The target was redox-active disulfide protein 2 from Halobacteria: MKITVYADCRKCARLKETTEAVVEELGVDADVTEESDMTKLAEKGVMSPPGLEIDGEIVHNGTTPPADHIESILTDHAES

The starting antibody Fv, numbered sequentially along its heavy (H:) and light (L:) chains, was: VH: QVQLVQSGAEVKKPGASVKVSCKASGYDTTNYFLHWVRQAPGQGLEWMGYILLPYDIKKYNEKFRGKATMTSDTSASTAYMELSSLRSDDTAVYYCARWEWGTPAFDYWGQGTTVTVSS VL: DIVMTQSPSTLSASVGDRVTITCKASQDIDSTVAWYQQKPGKAPKLLISDADDLESGVPSRFSGSGSGTEFTLTISSLQPDDFATYFCQQLSNNRLTFGQGTKLEIK

In silico complex, binder last:
């Protein structure tokens, strides 16, 4: 599982850290990286950070979700 | 100082085209989206789309796909919007506005370009 | 698209009054709301981003609140310069929409 965190914004705090903590808690084998180049987000049609990408698909954007929301996102992605 | 300076008012007949310009200065245009927003007389604001200079990255509101064409001249720090097949309901003030993607809002606006379509 | 419905459409008030303008979203948009002031013949001016973040240079009598589907702009004590039209704006699902506006008039 490859997770990319797009968190280069003034109001985006700790999204990568929270995502890493949830991945560890769930025991998922995932590679979590951060992308700060806003052109990468724009190419994917995202106008507002933060963004959460799992295996090439944007699964969340525009807000900084709490840990239990990230857990739901990861669980839902595994079911699809 | 951040400035967005738009081209002057236009009066057109139905069926014509118009090209509105927005020249950006006072900031690094590579770090900001430039959006187009219209306002019909006595009406609210309606988002039309964006372009990211100098990259060829654009997104249109589906309502305006086929009506509006956004282009840019990166060397002149200028964005353009062309409206085709004008109708009377295209009469509006057209704004360009700067979007800071780290703080999602329009922090600077052009002065507006009035386009009047009358038969 | 997410519809932003403002209320009231027109508000009459006096200098010194406290006023509240409401914007309702047709679905949950968390806190992705901005508020703008527009005077006749002028471009909109940003007042508030992210529902409650006051922009630099905006007087502290302006405040915003809300989350989910209901958001408010409050002016605690109206000044003569505050008579204008106000718009909310949302960004959710990569779609920008504005409320239809609230005209704040002098009584």
């Amino acid at each position: 599982m490859k997770i990319t965190v797009y968190a280069d914004c003034r109001k985006c705090a700790r999204l990568k850290e929270t995502t890493e903590a949830v991945v560890e808690e769930l025991g998922v084998d995932a590679d979590v990286t951060e992308e700060s180049d806003m052109t990468k987000l724009a190419e994917k049609g995202v106008m507002s950070p933060p963004g959460l990408e799992i295996d090439g698909e944007i699964v969340h954007n525009g807000t900084t979700p709490p840990a239990d929301h990230i857990e739901s996102i990861l669980t839902d992605h595994a079911e699809s | 100082q951040v400035q967005l300076v738009q081209s002057g008012a236009e009066v057109k007949k139905p069926g014509a085209s118009v090209k509105v310009s927005c020249k950006a200065s006072g900031y690094d245009t590579t770090n900001y989206f430039l959006h187009w927003v219209r306002q019909a007389p006595g009406q609210g604001l309606e988002w039309m789309g964006y372009i990211l200079l100098p990259y060829d990255i654009k997104k249109y509101n589906e309502k305006f796909r086929g009506k509006a064409t956004m282009t840019s001249d990166t060397s002149a720090s200028t964005a353009y919007m062309e409206l085709s097949s004008l109708r009377s309901d295209d009469t509006a003030v057209y704004y360009c506005a700067r979007w800071e993607w780290g703080t999602p809002a329009f922090d600077y606006w052009g002065q507006g370009t009035t386009v009047t379509v009358s038969s | 698209d997410i519809v932003m419905t403002q209320s009231p459409s027109t508000l009459s008030a006096s200098v010194g009054d406290r006023v509240t303008i409401t914007c309702k979203a047709s679905q949950d948009i968390d806190s992705t709301v901005a508020w703008y002031q527009q005077k006749p013949g002028k471009a909109p001016k940003l007042l508030i981003s992210d529902a409650d973040d006051l922009e630099s240079g905006v007087p502290s009598r302006f405040s915003g609140s809300g989350s989910g589907t209901e958001f408010t702009l409050t002016i605690s004590s109206l000044q003569p310069d505050d008579f204008a039209t106000y718009f909310c704006q949302q960004l959710s699902n990569n779609r920008l929409t504005f409320g239809q506006g609230t005209k704040l008039e002098i009584k």

All structures and binding outcomes here were predicted from modeled interfaces rather than measured.

The first design changed W to M at position H:101, where tryptophan had rested against the target's M38, L41 and P49 (target residues carry no prefix). Predicted binding improved over the start, making this the reference, the best design so far. Methionine kept M38 and P49, and its flexibility may have eased the fit.

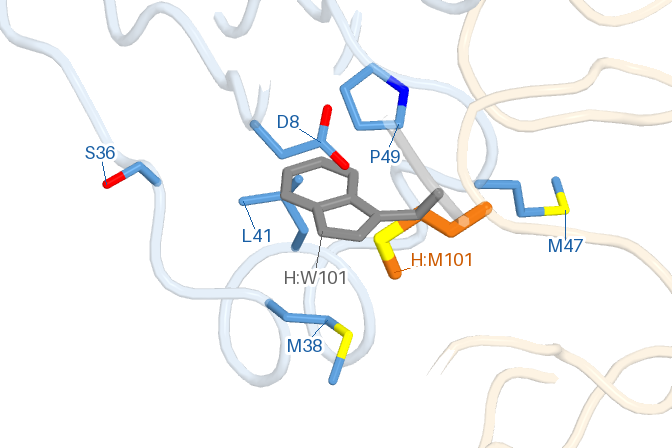
W to M at H:101 near target M38, L41 and P49, with the old side chain gray, the new orange and the target's residues blue. Throughout, dashed lines are the polar contacts of just the one model drawn; the discussion ignores those that don't recur across predictions.

Next came M to F at position H:101, where methionine had touched M38 and P49. Set against the reference, this was predicted to be a weaker binder. Phenylalanine added L41 and M47, so the contacts did not explain the loss.

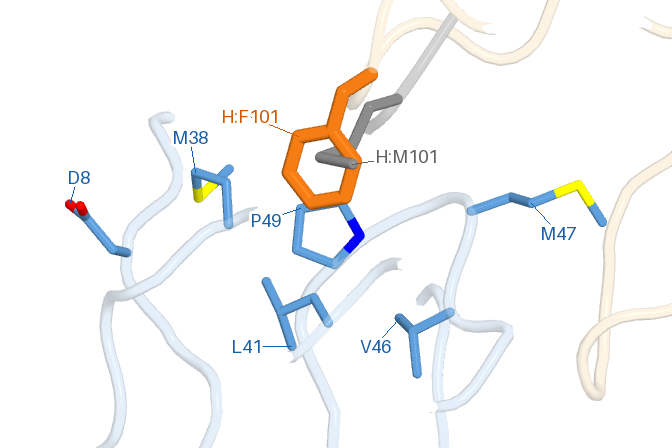
M to F at H:101 near target M38, L41, M47 and P49.

M to W at position H:101 was then paired with G to Y at position H:102. Methionine had met M38 and P49, while glycine had only grazed M47, S48 and P49. The prediction was a gain in affinity, and this became the reference. In a shifted pose, tryptophan covered M38, L41, A42 and M47 through P49, while tyrosine lay against P49 and hydrogen-bonded to D8. Since H:101 had simply reverted, the gain over the start belonged to tyrosine, which probably filled space glycine had left empty.

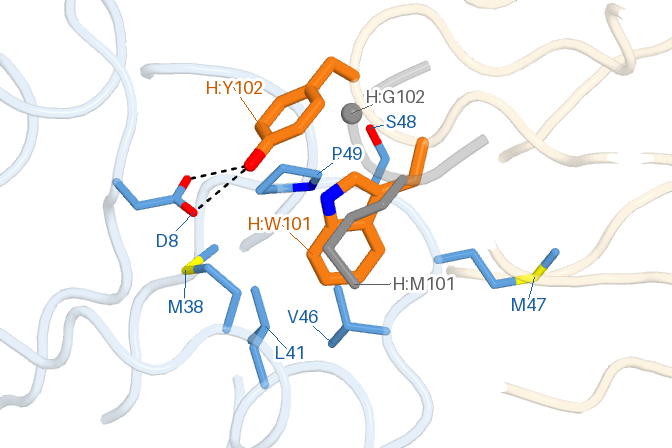
M to W at H:101 and G to Y at H:102 near target D8, M38, M47 and P49.

Another design combined Y to N at position H:55 with Y to R at position H:102. The first tyrosine had touched T39, the second D8 and P49. In predicted binding, the advantage went to the reference. The pose moved, asparagine made no steady contact, and arginine formed a salt bridge with D8. That charge pair apparently could not make up for the packing of two rings.

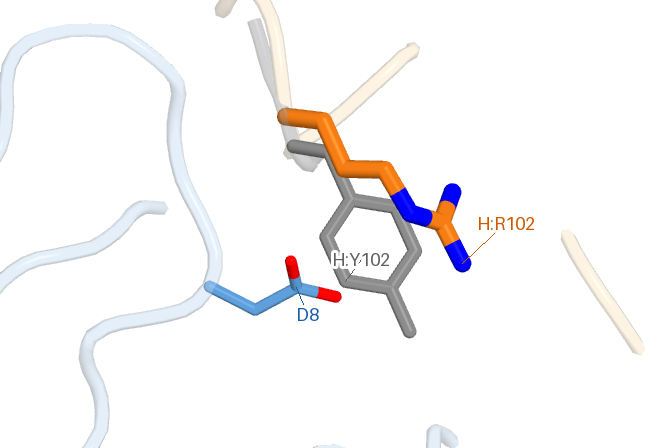
Y to R at H:102 near target D8, with the old binder laid onto the new pose.

W to M at position H:101 came with L to S at position L:91. Tryptophan had spanned the patch around M38 and P49, and leucine had touched M47. With both changes introduced, computed affinity fell. Methionine missed A42 and S48, while serine bonded to S48 through its backbone but left M47. Reduced hydrophobic contact at either site could have been responsible.

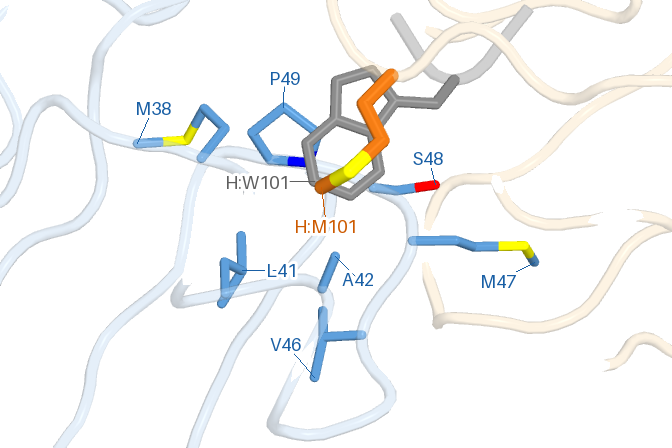
W to M at H:101 near target M38, A42, M47 and S48.

Consider K to L at position H:59 with W to Q at position H:101. Lysine had hydrogen-bonded to the G45 backbone, and tryptophan had covered the M38 patch. The pair hurt predicted binding badly. The pose shifted, leucine had no stable partner, glutamine reached only M38, and H:W99 lost its bond to the M47 backbone. Leucine's side chain cannot donate a hydrogen bond, and polar glutamine probably suited the greasy patch poorly.

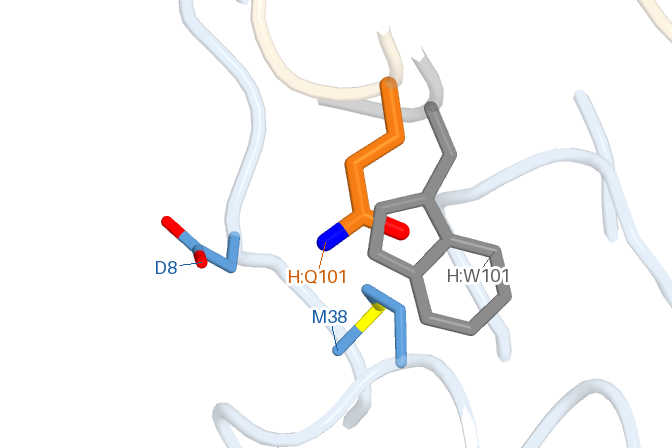
W to Q at H:101 near target D8 and M38, with the old binder laid onto the new pose.

P to T at position H:104 accompanied N to T at position L:94. Proline had brushed S48, while asparagine had touched V46 and M47 and hydrogen-bonded to N61 and the M47 backbone. Predicted binding deteriorated sharply versus the reference. No reliable pose emerged, so there were no contacts to explain why.

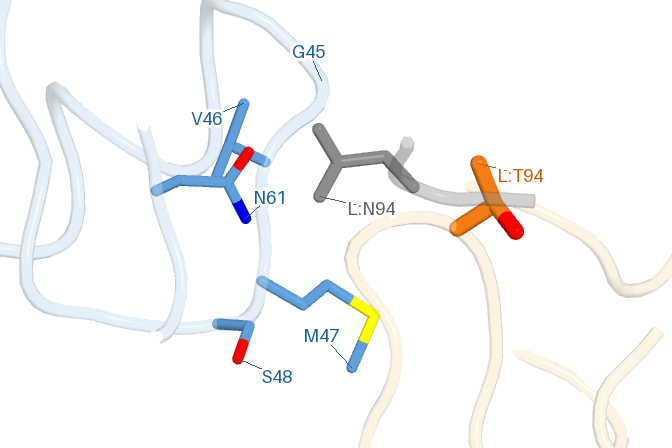
N to T at L:94, shown with target V46, M47 and N61.

The next design made W to Y at position H:101 and N to Y at position L:94, replacing the ring on the M38 patch and the amide bonded to M47 and N61. Set against the reference, it was modeled as a far weaker binder. H:Y101 kept M38 and P49 and bonded to the V46 backbone, but L:Y94 scarcely reached M47. Narrower packing and the loss of asparagine's bonds may both have mattered.

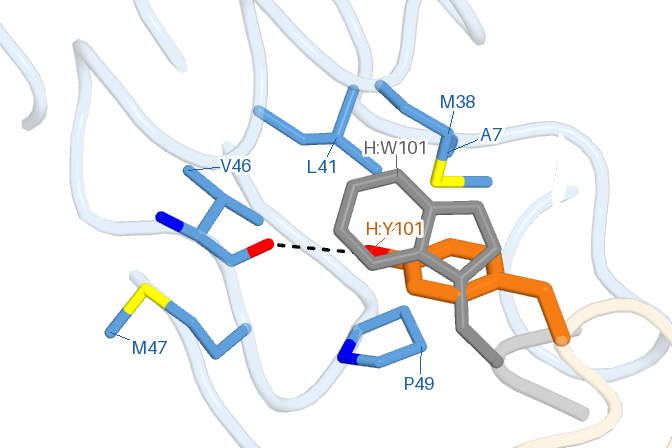
W to Y at H:101 near target M38, V46 and P49, with the old binder laid onto the new pose.

H to Y at position H:35 and P to Y at position H:104 replaced residues that had lightly touched M47 and S48, respectively. The prediction was a large loss in affinity. The binder could not be placed with confidence; perhaps one or both tyrosines lacked room.

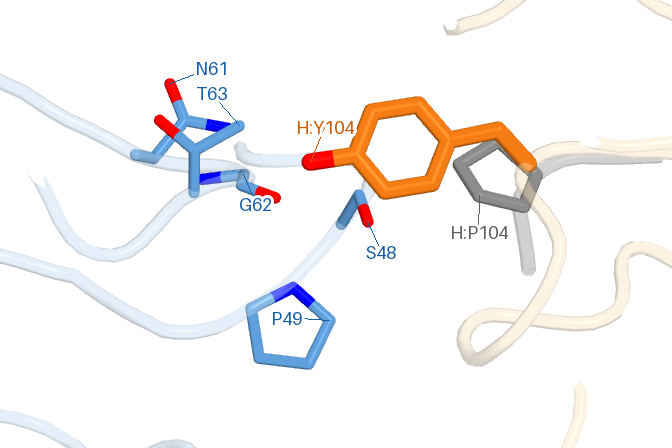
P to Y at H:104 near target S48, P49 and G62, with the variant laid onto the earlier pose.

K to Y at position H:59 was joined by N to H at position L:94. Lysine had bonded to G45, and asparagine to M47 and N61. The predicted advantage lay heavily with the reference. In an altered pose, tyrosine found no lasting contact, while histidine bonded to the G45 backbone and touched M47. Neither reproduced its predecessor's hydrogen bonds, a plausible cause.

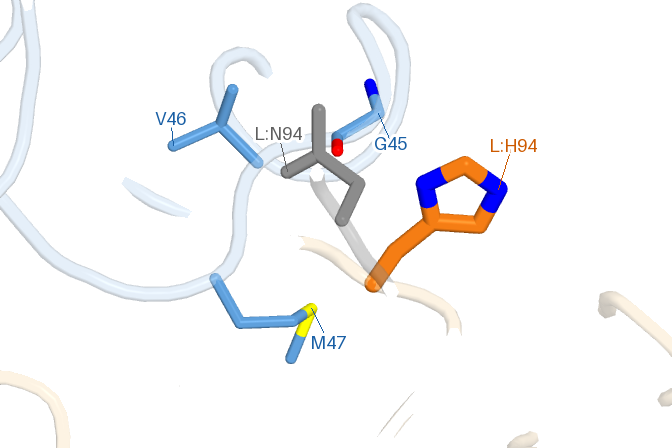
N to H at L:94 near target G45, V46 and M47, with the old binder laid onto the new pose.

Then came I to R at position H:57 with W to F at position H:101. Isoleucine had lain against A42 and E43, and tryptophan across the M38 patch. With these introduced, predicted affinity rose, giving a new reference. Arginine contacted E43, and phenylalanine kept all of tryptophan's packing partners. A positive charge near E43 may have helped, as may a smaller ring beside H:Y102, but the effects were not separated.

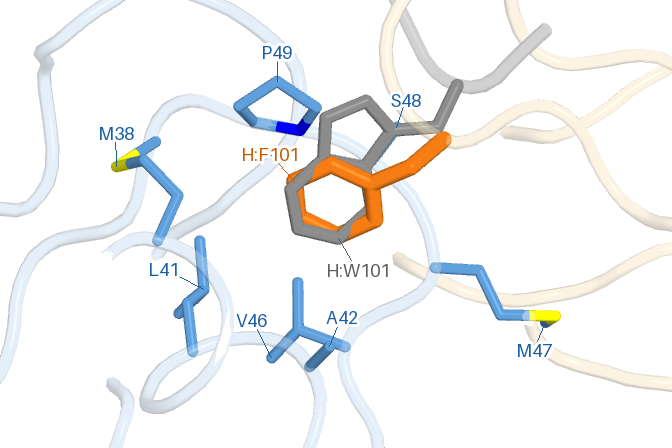
W to F at H:101 near target M38, L41, A42, M47 and P49.

Take S to V at position L:92, where serine had made no steady target contact. The change hurt predicted binding. Valine reached T63, and L:N93 and L:N94 gained hydrogen bonds to N61, so the contacts left the decline unexplained.

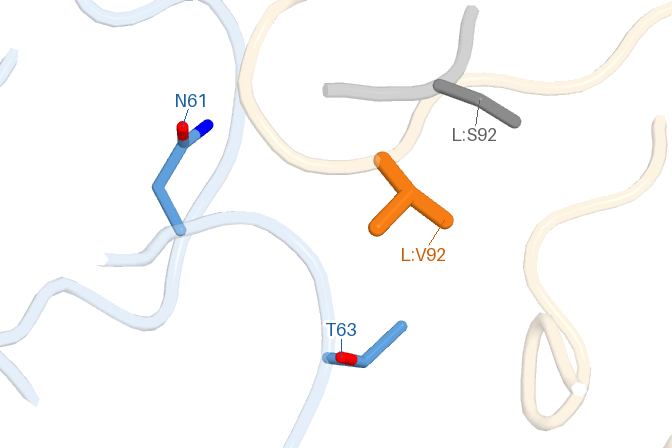
S to V at L:92 near target N61 and T63.

S to D at position L:31 also replaced a serine without a regular target partner. Predicted binding held about steady, and the reference was kept. Aspartate made no consistent contact either, which probably explained the small effect.

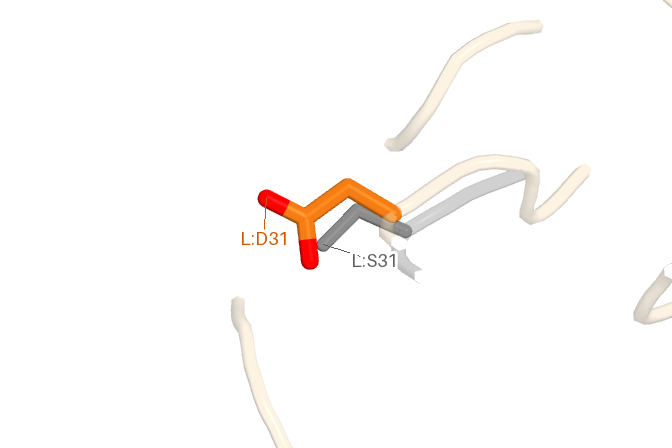
S to D at L:31, with no target residue close enough to draw.

D to H at position L:30 was combined with T to K at position L:32. Aspartate had touched T63, while threonine had no steady contact in the reference. This design was predicted to be the stronger binder and became the reference. The pose shifted: histidine bonded to the N61 backbone and met G62 and T63, while lysine lay along S48 and G62 and bonded to the P49 backbone. Donors able to reach exposed backbone carbonyls probably suited these loops, though neither change was tested alone.

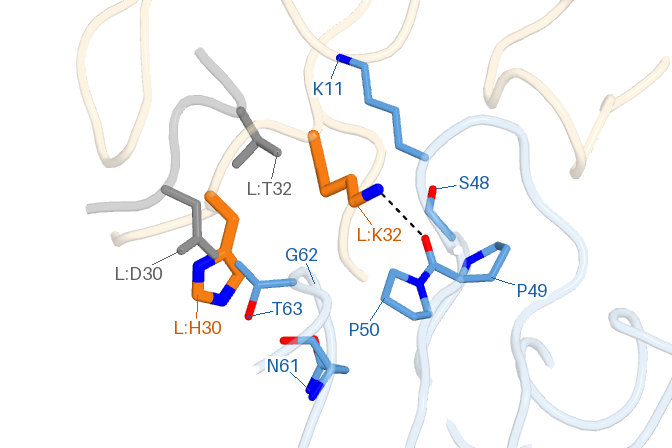
D to H at L:30 and T to K at L:32 near target S48, P49, N61, G62 and T63.

Y to S at position H:102 went with L to S at position L:91. Tyrosine had covered D8, C9 and R10, and leucine's backbone had bonded to S48. The computed result was a large loss in affinity. H:S102 kept a backbone bond to R10 but packed against only C9, while L:S91 added a bond to S48. That extra bond seemingly could not repay the loss of two bulky side chains.

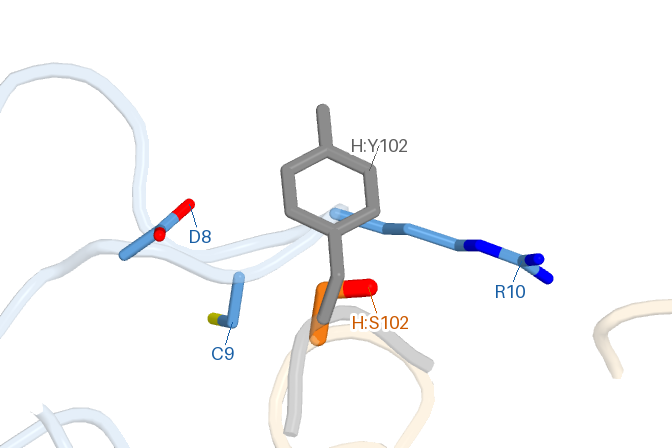
Y to S at H:102 near target D8, C9 and R10.

The best design overall, predicted to bind far better than the start, was: VH: QVQLVQSGAEVKKPGASVKVSCKASGYDTTNYFLHWVRQAPGQGLEWMGYILLPYDRKKYNEKFRGKATMTSDTSASTAYMELSSLRSDDTAVYYCARWEFYTPAFDYWGQGTTVTVSS VL: DIVMTQSPSTLSASVGDRVTITCKASQDIHSKVAWYQQKPGKAPKLLISDADDLESGVPSRFSGSGSGTEFTLTISSLQPDDFATYFCQQLSNNRLTFGQGTKLEIK

It carried I to R at position H:57, W to F at position H:101, G to Y at position H:102, D to H at position L:30 and T to K at position L:32.

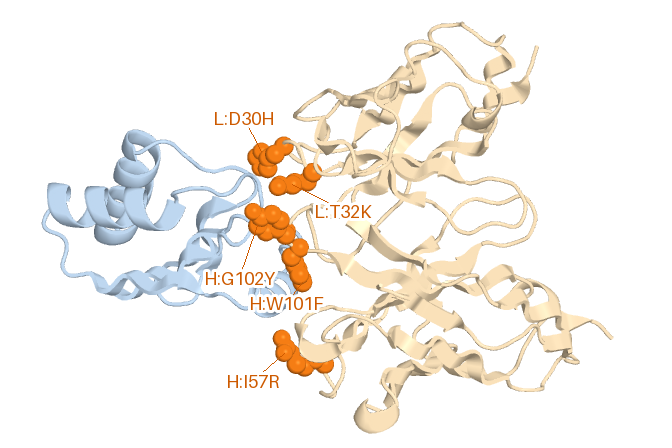
The final complex, with the target pale blue, the binder pale orange and side chains differing from the start as orange spheres.

The predictions favored a hydrophobic center, with H:Y50, H:W99 and L:L96 around the target's M47 and a nonpolar H:101 against M38. Whether methionine or a ring served better at H:101 appeared to depend on its neighbors. Tyrosine at H:102 extended the interface across D8, C9 and R10. Around this center, the predictions favored hydrogen-bond donors facing the target's backbone, namely L:H30, L:K32 and L:N94. The best design also matched charges, with H:R57 opposite E43 and L:D50, L:D52 and L:D53 opposite the basic R10 and K11.

The predictions argued against glutamine or tyrosine at H:101, serine at L:91, and replacing H:Y102, H:K59, H:P104 or L:N94, although each warning came from paired changes. They also cautioned against adding contacts for their own sake, since valine at L:92 touched more of the target and still fared worse.